Target, a penicillin-binding protein family protein from Rickettsia (possibly a single domain): MINWYHQKPKITHPLKNSIYSIKNSDNIILNAIGDNKTNNIFWFVNNELIAVAKPNEAVKWKAKIGEFVIRAINDSGQSDSVKIYIKY

Starting binder, a nanobody: QVQLVESGGGLVQPGGSLRLSCAASGFTSSIDIMAWFRQAPGKEREGVSWLVLSLGKTTYVDSVKDRFTISRHNANNTVYLQMNMLKPEDTAIYYCAALDYSGIRLSDDTEWYWGQGTQVTVSS

Predicted structure:
Amino acid sequence: MINWYHQKPKITHPLKNSIYSIKNSDNIILNAIGDNKTNNIFWFVNNELIAVAKPNEAVKWKAKIGEFVIRAINDSGQSDSVKIYIKY
Amino acid sequence: QVQLVESGGGLVQPGGSLRLSCAASGFTSSIDIMAWFRQAPGKEREGVSWLVLSLGKTTYVDSVKDRFTISRHNANNTVYLQMNMLKPEDTAIYYCAALDYSGIRLSDDTEWYWGQGTQVTVSS
Repeated sequence: MINWYHQKPKITHPLKNSIYSIKNSDNIILNAIGDNKTNNIFWFVNNELIAVAKPNEAVKWKAKIGEFVIRAINDSGQSDSVKIYIKY
Repeated sequence: QVQLVESGGGLVQPGGSLRLSCAASGFTSSIDIMAWFRQAPGKEREGVSWLVLSLGKTTYVDSVKDRFTISRHNANNTVYLQMNMLKPEDTAIYYCAALDYSGIRLSDDTEWYWGQGTQVTVSS
């Protein structure tokens, strides 16, 4: 068993339960922070892997109408998630 | 049954090269990420390289960047780690790992599946 001392990622954007208008948003900015031992943030939207980035490196995700769970997973499999809503 | 099987470890001189292989089997859905980690005696296991299979994207820790290359076989779930310009500090047990998050199995946190490891020793 690996003895890892990692903090789970924290999504800083989007904020949980945010509501966006598709008319005003072409892209949603995704950002998360992690500890100094984190090399990657793996980004999922509704269980689809869409990007890999470094901690505190913003990712653009093309907005679609609907409800979405945005999830950030770090190197060790710890995660944070937020739900957002995109409408007309 | 999920299995990850590493091969290709061994003894090599400084400046030399080795290629590690990892064959994955038993996954019921697509693997999202395959990766290499390593652990030297008395040290914490550390990540080395990641391949995001759906995106074809690779990442590396700084200490191996431009020396190591992660790649995949075209037809199956086999991943390689080409290690060039090897240094004594690369001596470690190298572990293959896989993440299958999109398989919808999960509690909030996800665990890597791990191989048994293969020893790489860089010494004159």

The site lay on the target's strands and adjoining loops. Binder CDR1 and CDR2 covered a hydrophobic patch at target F42, F44, L49 and V52, while CDR3 reached target N47, R71, I73 and the stretch from D75 to S79. All structures and binding outcomes were computed, not measured. Residues were numbered sequentially along each chain, without an antibody scheme. Each mutant was built on and compared with the reference, the best design up to that point.

The first mutant was T59→L + W112→H. In CDR2, T59 had hydrogen-bonded to target N40 and touched target V52; in CDR3, W112 had lain against target D75 and S76, bonding to the D75 backbone. In the presence of these swaps, predicted binding appeared greatly diminished. No reliable pose emerged. Leucine lacks a hydroxyl and histidine covers less surface than tryptophan, so either could have been responsible.

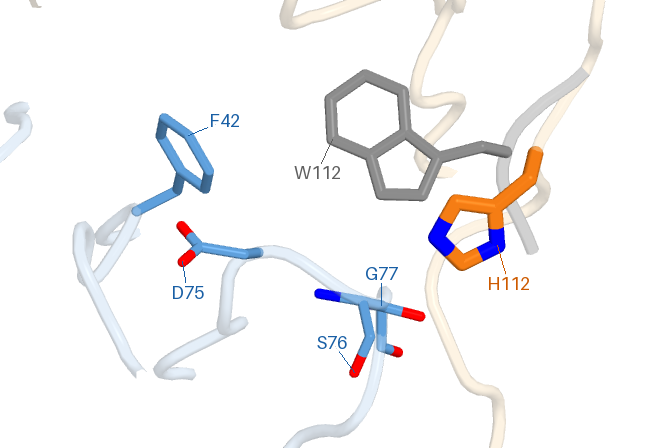
W112→H overlaid on the reference pose near target D75 and S76, with the old side chain gray, the new one orange and target residues blue. Each close-up shows one of several predicted models, with close polar atoms joined by dashes; some don't hold up in repeat predictions, and the text doesn't count them.

D32→L + D109→F replaced a CDR1 aspartate touching target F44 and a CDR3 aspartate touching target Q78. With both applied, binding was predicted to be maintained, and the reference stood. L32 still met target F44, while F109 only grazed the surface. Binder Y101 lost its hydrogen bonds and ceded target F44 to binder I104, suggesting that CDR3 could rearrange at little cost.

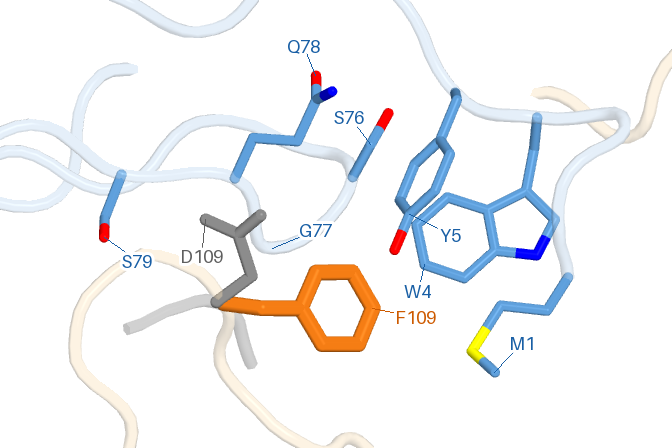
D109→F beside target G77, Q78 and S79.

S54→M + T59→S + Y101→H altered S54, which skimmed target L49, along with T59 and CDR3 Y101. The tyrosine had contacted target F44, N47, R71 and I73, hydrogen-bonding to N47 and R71. Probably, the modelled mutant bound less tightly. M54 found no lasting partner, S59 kept the bond to target N40 but lost target V52, and H101 reached only target N47. Thinner hydrophobic coverage may explain the decline.

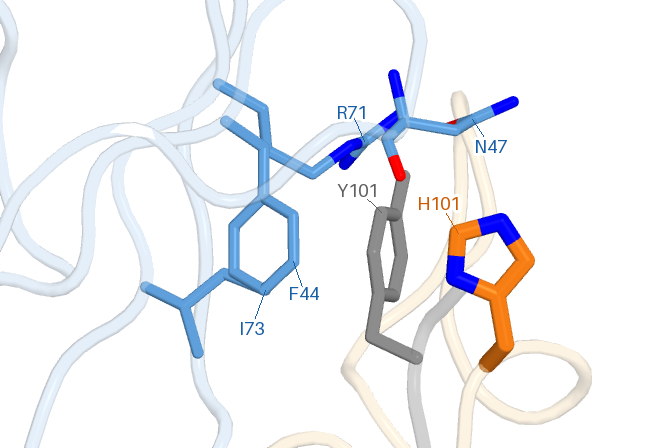
Y101→H among target F44, N47, R71 and I73.

S54→N + D109→G + T110→G revisited S54 and D109 and removed the side chain of T110, whose backbone bonded to that of target G77. Per the model, recognition of the target probably remained intact, and the reference was kept. G110 preserved the backbone bond, which needs no side chain. N54 bonded to the target L49 backbone and binder D108 formed a salt bridge with target K8, without net benefit.

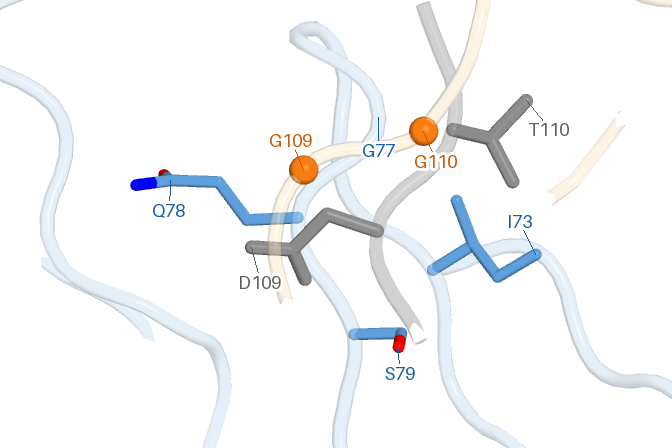
T110→G and D109→G beside target G77 and Q78.

I33→H + L55→I changed CDR1 I33, which rested on target F42, and CDR2 L55, which rested on target A51. Predicted binding appeared sharply diminished, and the complex could not be placed with confidence. A polar imidazole may have suited the phenyl ring of target F42 poorly, although the altered branching at binder position 55 could also have contributed.

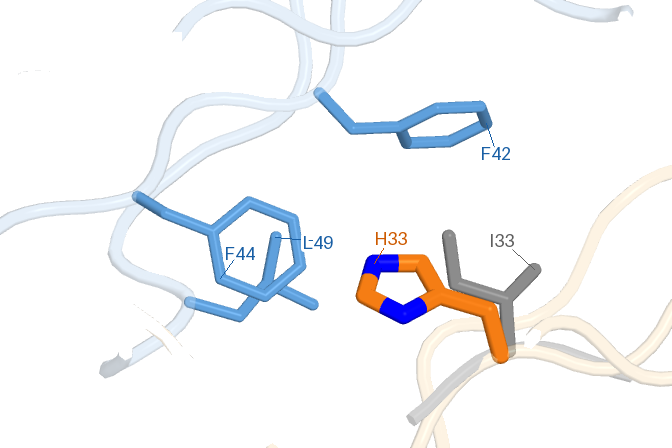
I33→H overlaid on the reference pose near target F42, F44 and L49.

I33→V + Y101→N + S102→R shortened the residues over target F42 and F44 and replaced S102, at the fringe of target N47. With these applied, computed binding was presumably reduced. V33 still met target F42, N101 retained target F44 and R71, and R102 made no stable contact. The hydrogen bonds from binder T59 and D108 disappeared, so the smaller side chains may have seated the binder less well.

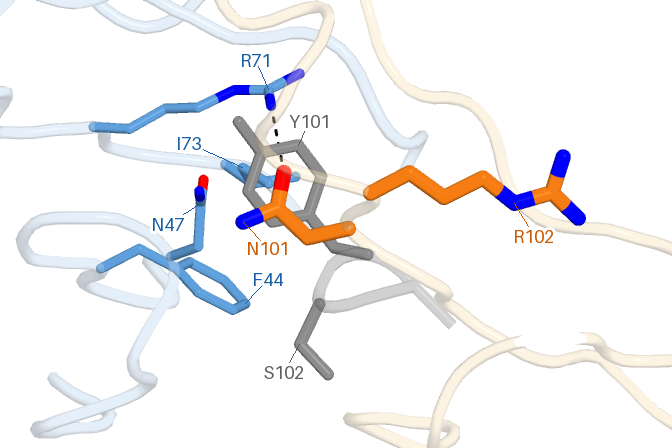
Y101→N and S102→R near target F44, N47 and R71.

V52→A + Y101→V trimmed binder V52, which had contacted target F42, L49 and V52, and removed the tyrosine with its bonds to target N47 and R71. The model indicated that the pair probably left the binder binding more tightly, and this mutant became the reference. A52 barely reached the target, while V101 lay against target F44 and N47. A compact nonpolar residue may have suited target F44 better than histidine or asparagine had, or alanine may have let CDR2 settle closer. The swaps were not tested separately.

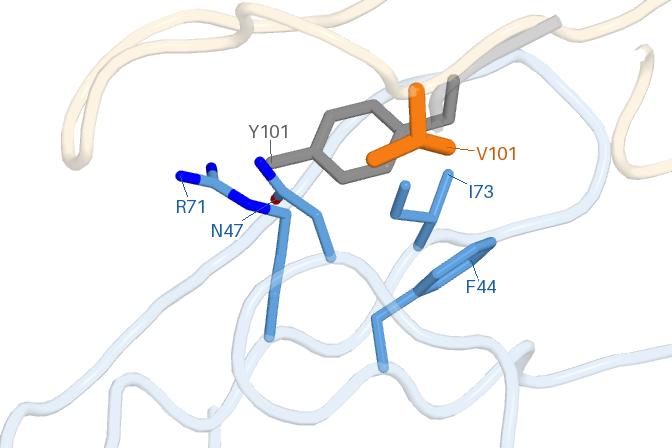
Y101→V among target F44, N47, R71 and I73.

L99→M + L106→N + T110→V lay entirely in CDR3. In the new reference, L99 touched target I73, L106 touched target V69 and made a backbone bond to target R71, and T110 touched target I73 besides bonding to target G77. Per the model, the swaps probably enhanced recognition, and all three were carried forward. M99 stayed on target I73, V110 kept the backbone bond, and N106 left the interface. Flexible methionine may have fitted better, but the contacts did not explain the gain.

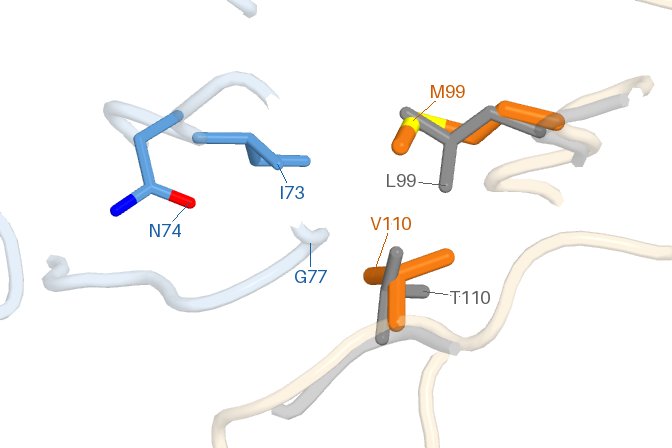
T110→V and L99→M near target I73, N74 and G77.

S107→P + D109→R replaced a serine with no lasting contact and the aspartate that now touched target Q78 and bonded to the target S79 backbone. In their presence, predicted binding appeared unaffected, and neither was retained. R109 only brushed the target, while the backbones of binder P107 and D108 bonded to target S79. This edge apparently relied more on the main chain than on side chains.

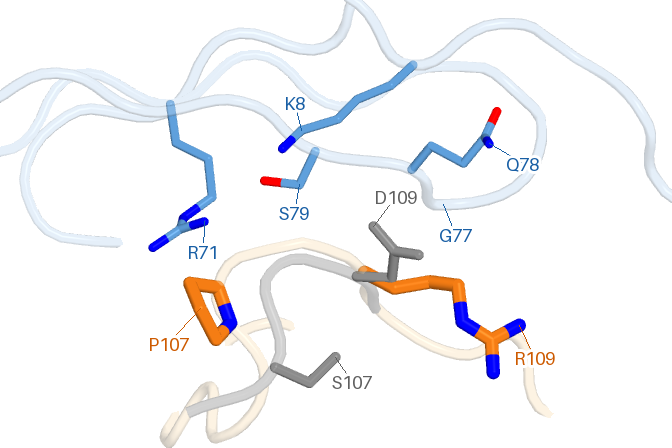
D109→R and S107→P near target R71, Q78 and S79.

L55→T + T59→Q changed the leucine now spanning target L49, I50 and A51 and the threonine bonded to target N40. With the pair applied, binding was predicted to be greatly reduced. The pose shifted: T55 moved to target E48, Q59 bonded to the target V52 backbone, and binder K57 lost its contact there. CDR2 had seemingly given up both a hydrophobic and a polar anchor.

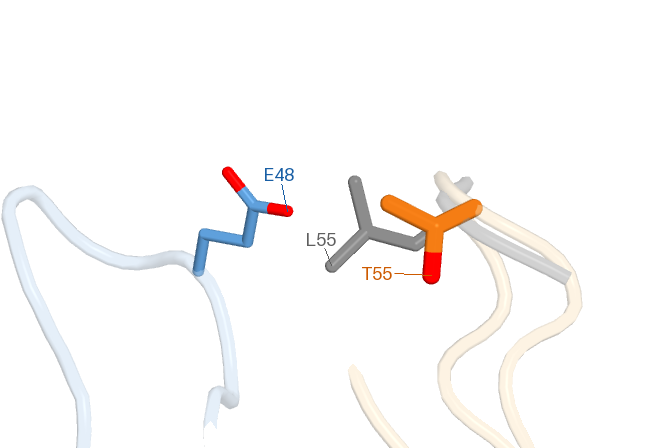
L55→T near target E48, with the old binder overlaid on the new pose.

S29→D + S102→R + D109→R altered two serines without stable contacts, in CDR1 and CDR3, and the aspartate beside target Q78. Probably, the modelled mutant bound just as tightly, so the reference stayed. D29 and R102 remained free of the target, and R109 bonded to the target S76 backbone. These positions were presumably exposed enough to accept new charges.

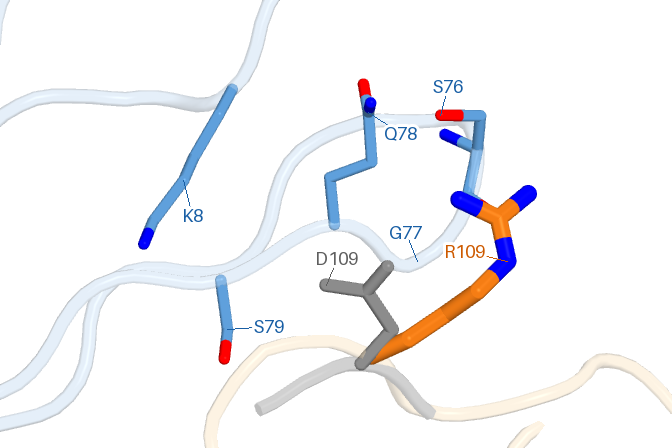
D109→R near target S76, Q78 and S79.

I33→T + D108→Y replaced the isoleucine on target F42 and the aspartate whose backbone bonded to target R71 and S79. Per the model, recognition was probably impaired. T33 still touched target F42, now joined by binder M99, and Y108 kept only the bond to target S79. Either the lost bond or a smaller, more polar partner for the phenyl ring could account for this.

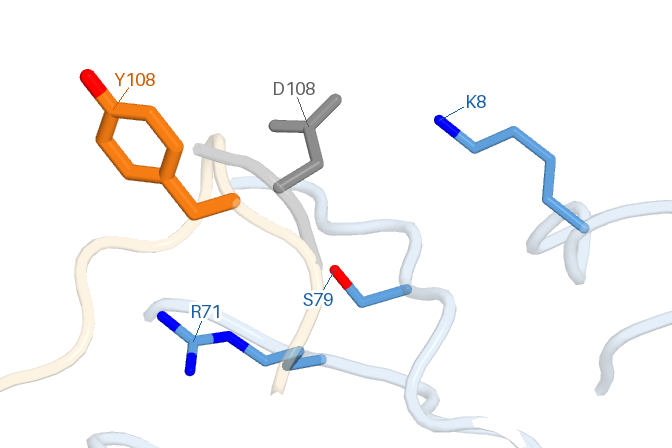
D108→Y near target K8, R71 and S79.

W50→Y + T59→F changed CDR2 W50, which spread across target N39, N40, F42 and D75, and the hydrogen-bonding T59. In the presence of both, predicted binding appeared severely diminished. In an altered pose, Y50 touched only target F42, and F59 lay on target A51 and V52. Neither engaged target N40, suggesting that this loop needed the broad indole, the nearby hydroxyl, or both.

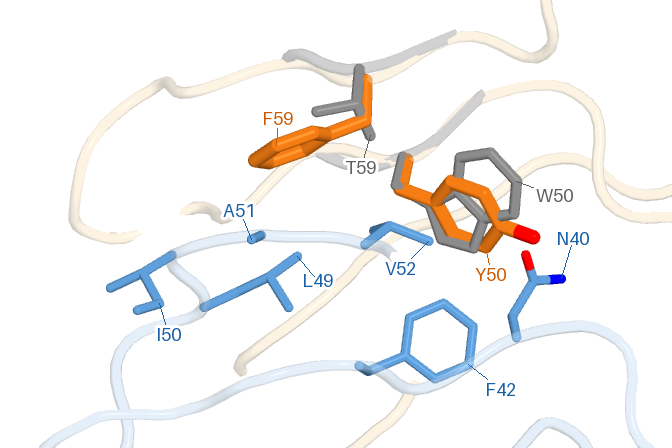
W50→Y and T59→F near target N40, F42 and V52, with the old binder overlaid on the new pose.

S102→R + R105→T + D109→R combined two CDR3 positions lacking steady contacts with the one beside target Q78. With these applied, computed binding was presumably maintained, and the reference was unchanged. R102 grazed target N47, T105 stayed clear, and R109 again bonded to the target S76 backbone, consistent with peripheral roles for all three.

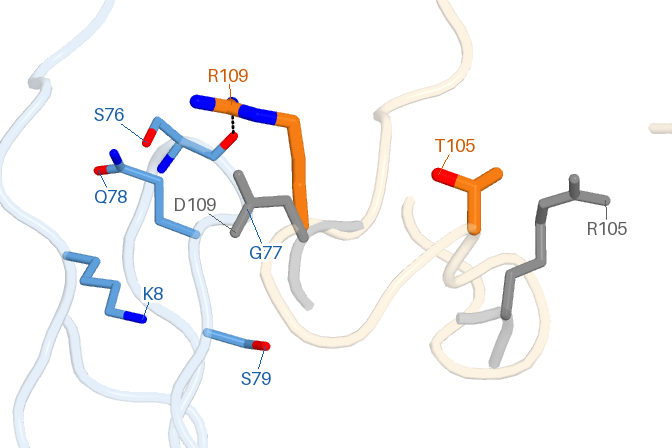
D109→R and R105→T, with target S76, Q78 and S79.

I33→T + L55→I changed the residues on target F42 and on target L49, I50 and A51. Probably, the pair left the modelled binder binding less tightly. Both kept their partners, so the contacts offered little explanation. Every mutant altering I33 had fared worse, hinting that its size and hydrophobicity mattered, though it was never changed alone.

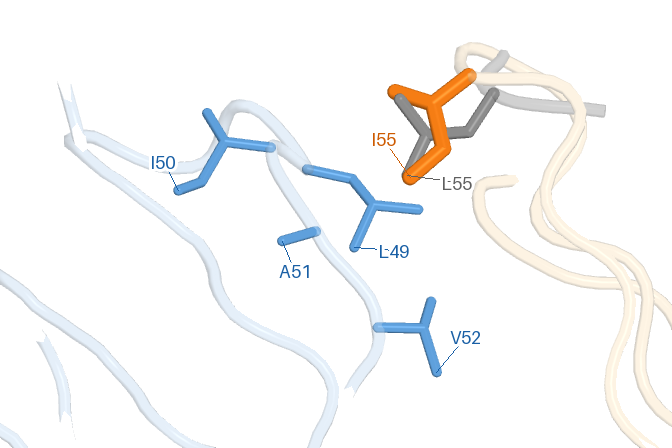
L55→I against target L49, I50 and A51.

L55→T + M99→I replaced that same leucine and the methionine on target I73. Per the model, recognition was probably impaired to a large degree. No dependable pose was found. Both new residues branch close to the backbone and may have fitted poorly where longer side chains had reached the target.

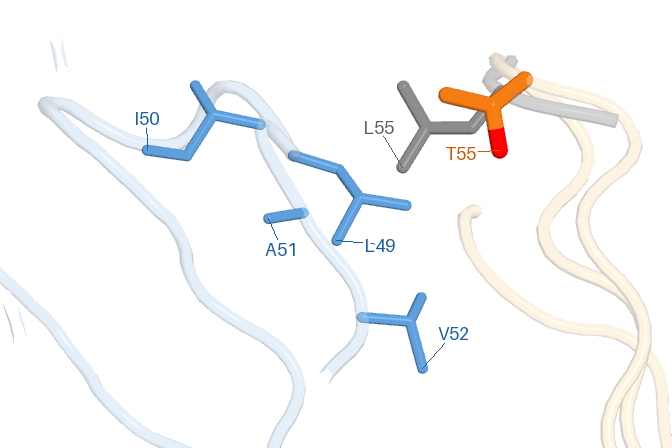
L55→T overlaid on the reference pose near target L49, I50 and A51.

The best design carried V52→A + Y101→V + L99→M + L106→N + T110→V. Its interface was modelled with confidence, and it was predicted to bind far better than the starting nanobody.

Final sequence: QVQLVESGGGLVQPGGSLRLSCAASGFTSSIDIMAWFRQAPGKEREGVSWLALSLGKTTYVDSVKDRFTISRHNANNTVYLQMNMLKPEDTAIYYCAAMDVSGIRNSDDVEWYWGQGTQVTVSS

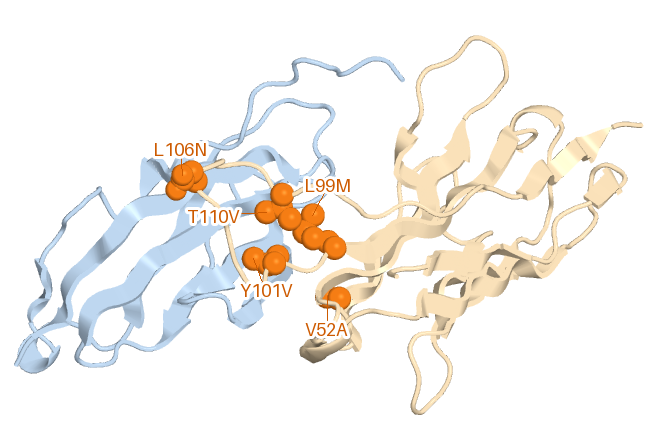
The final complex, with the target pale blue, the binder pale orange and side chains differing from the start as orange spheres.

Overall, the predictions favored hydrophobic coverage of the target's strands: binder I33 on target F42, L55 along target L49 to A51, M99 on target I73, and a compact V101 on target F44, accompanied by a small A52. At the target's loops, they favored binder W50 across N39, N40 and D75, the T59 hydroxyl at N40, and W112 at D75 and S76. The backbone of binder residues 108 and 110 held target R71, S79 and G77, while binder positions 29, 102, 105 and 109 tolerated changes in charge.

The predictions disfavored smaller or polar residues at binder position 33, threonine or isoleucine at 55, histidine or asparagine at 101, and replacement of W50, T59 or W112, with bulky residues at 59 faring especially badly. Because every mutant combined swaps, these preferences remained inferences about individual positions.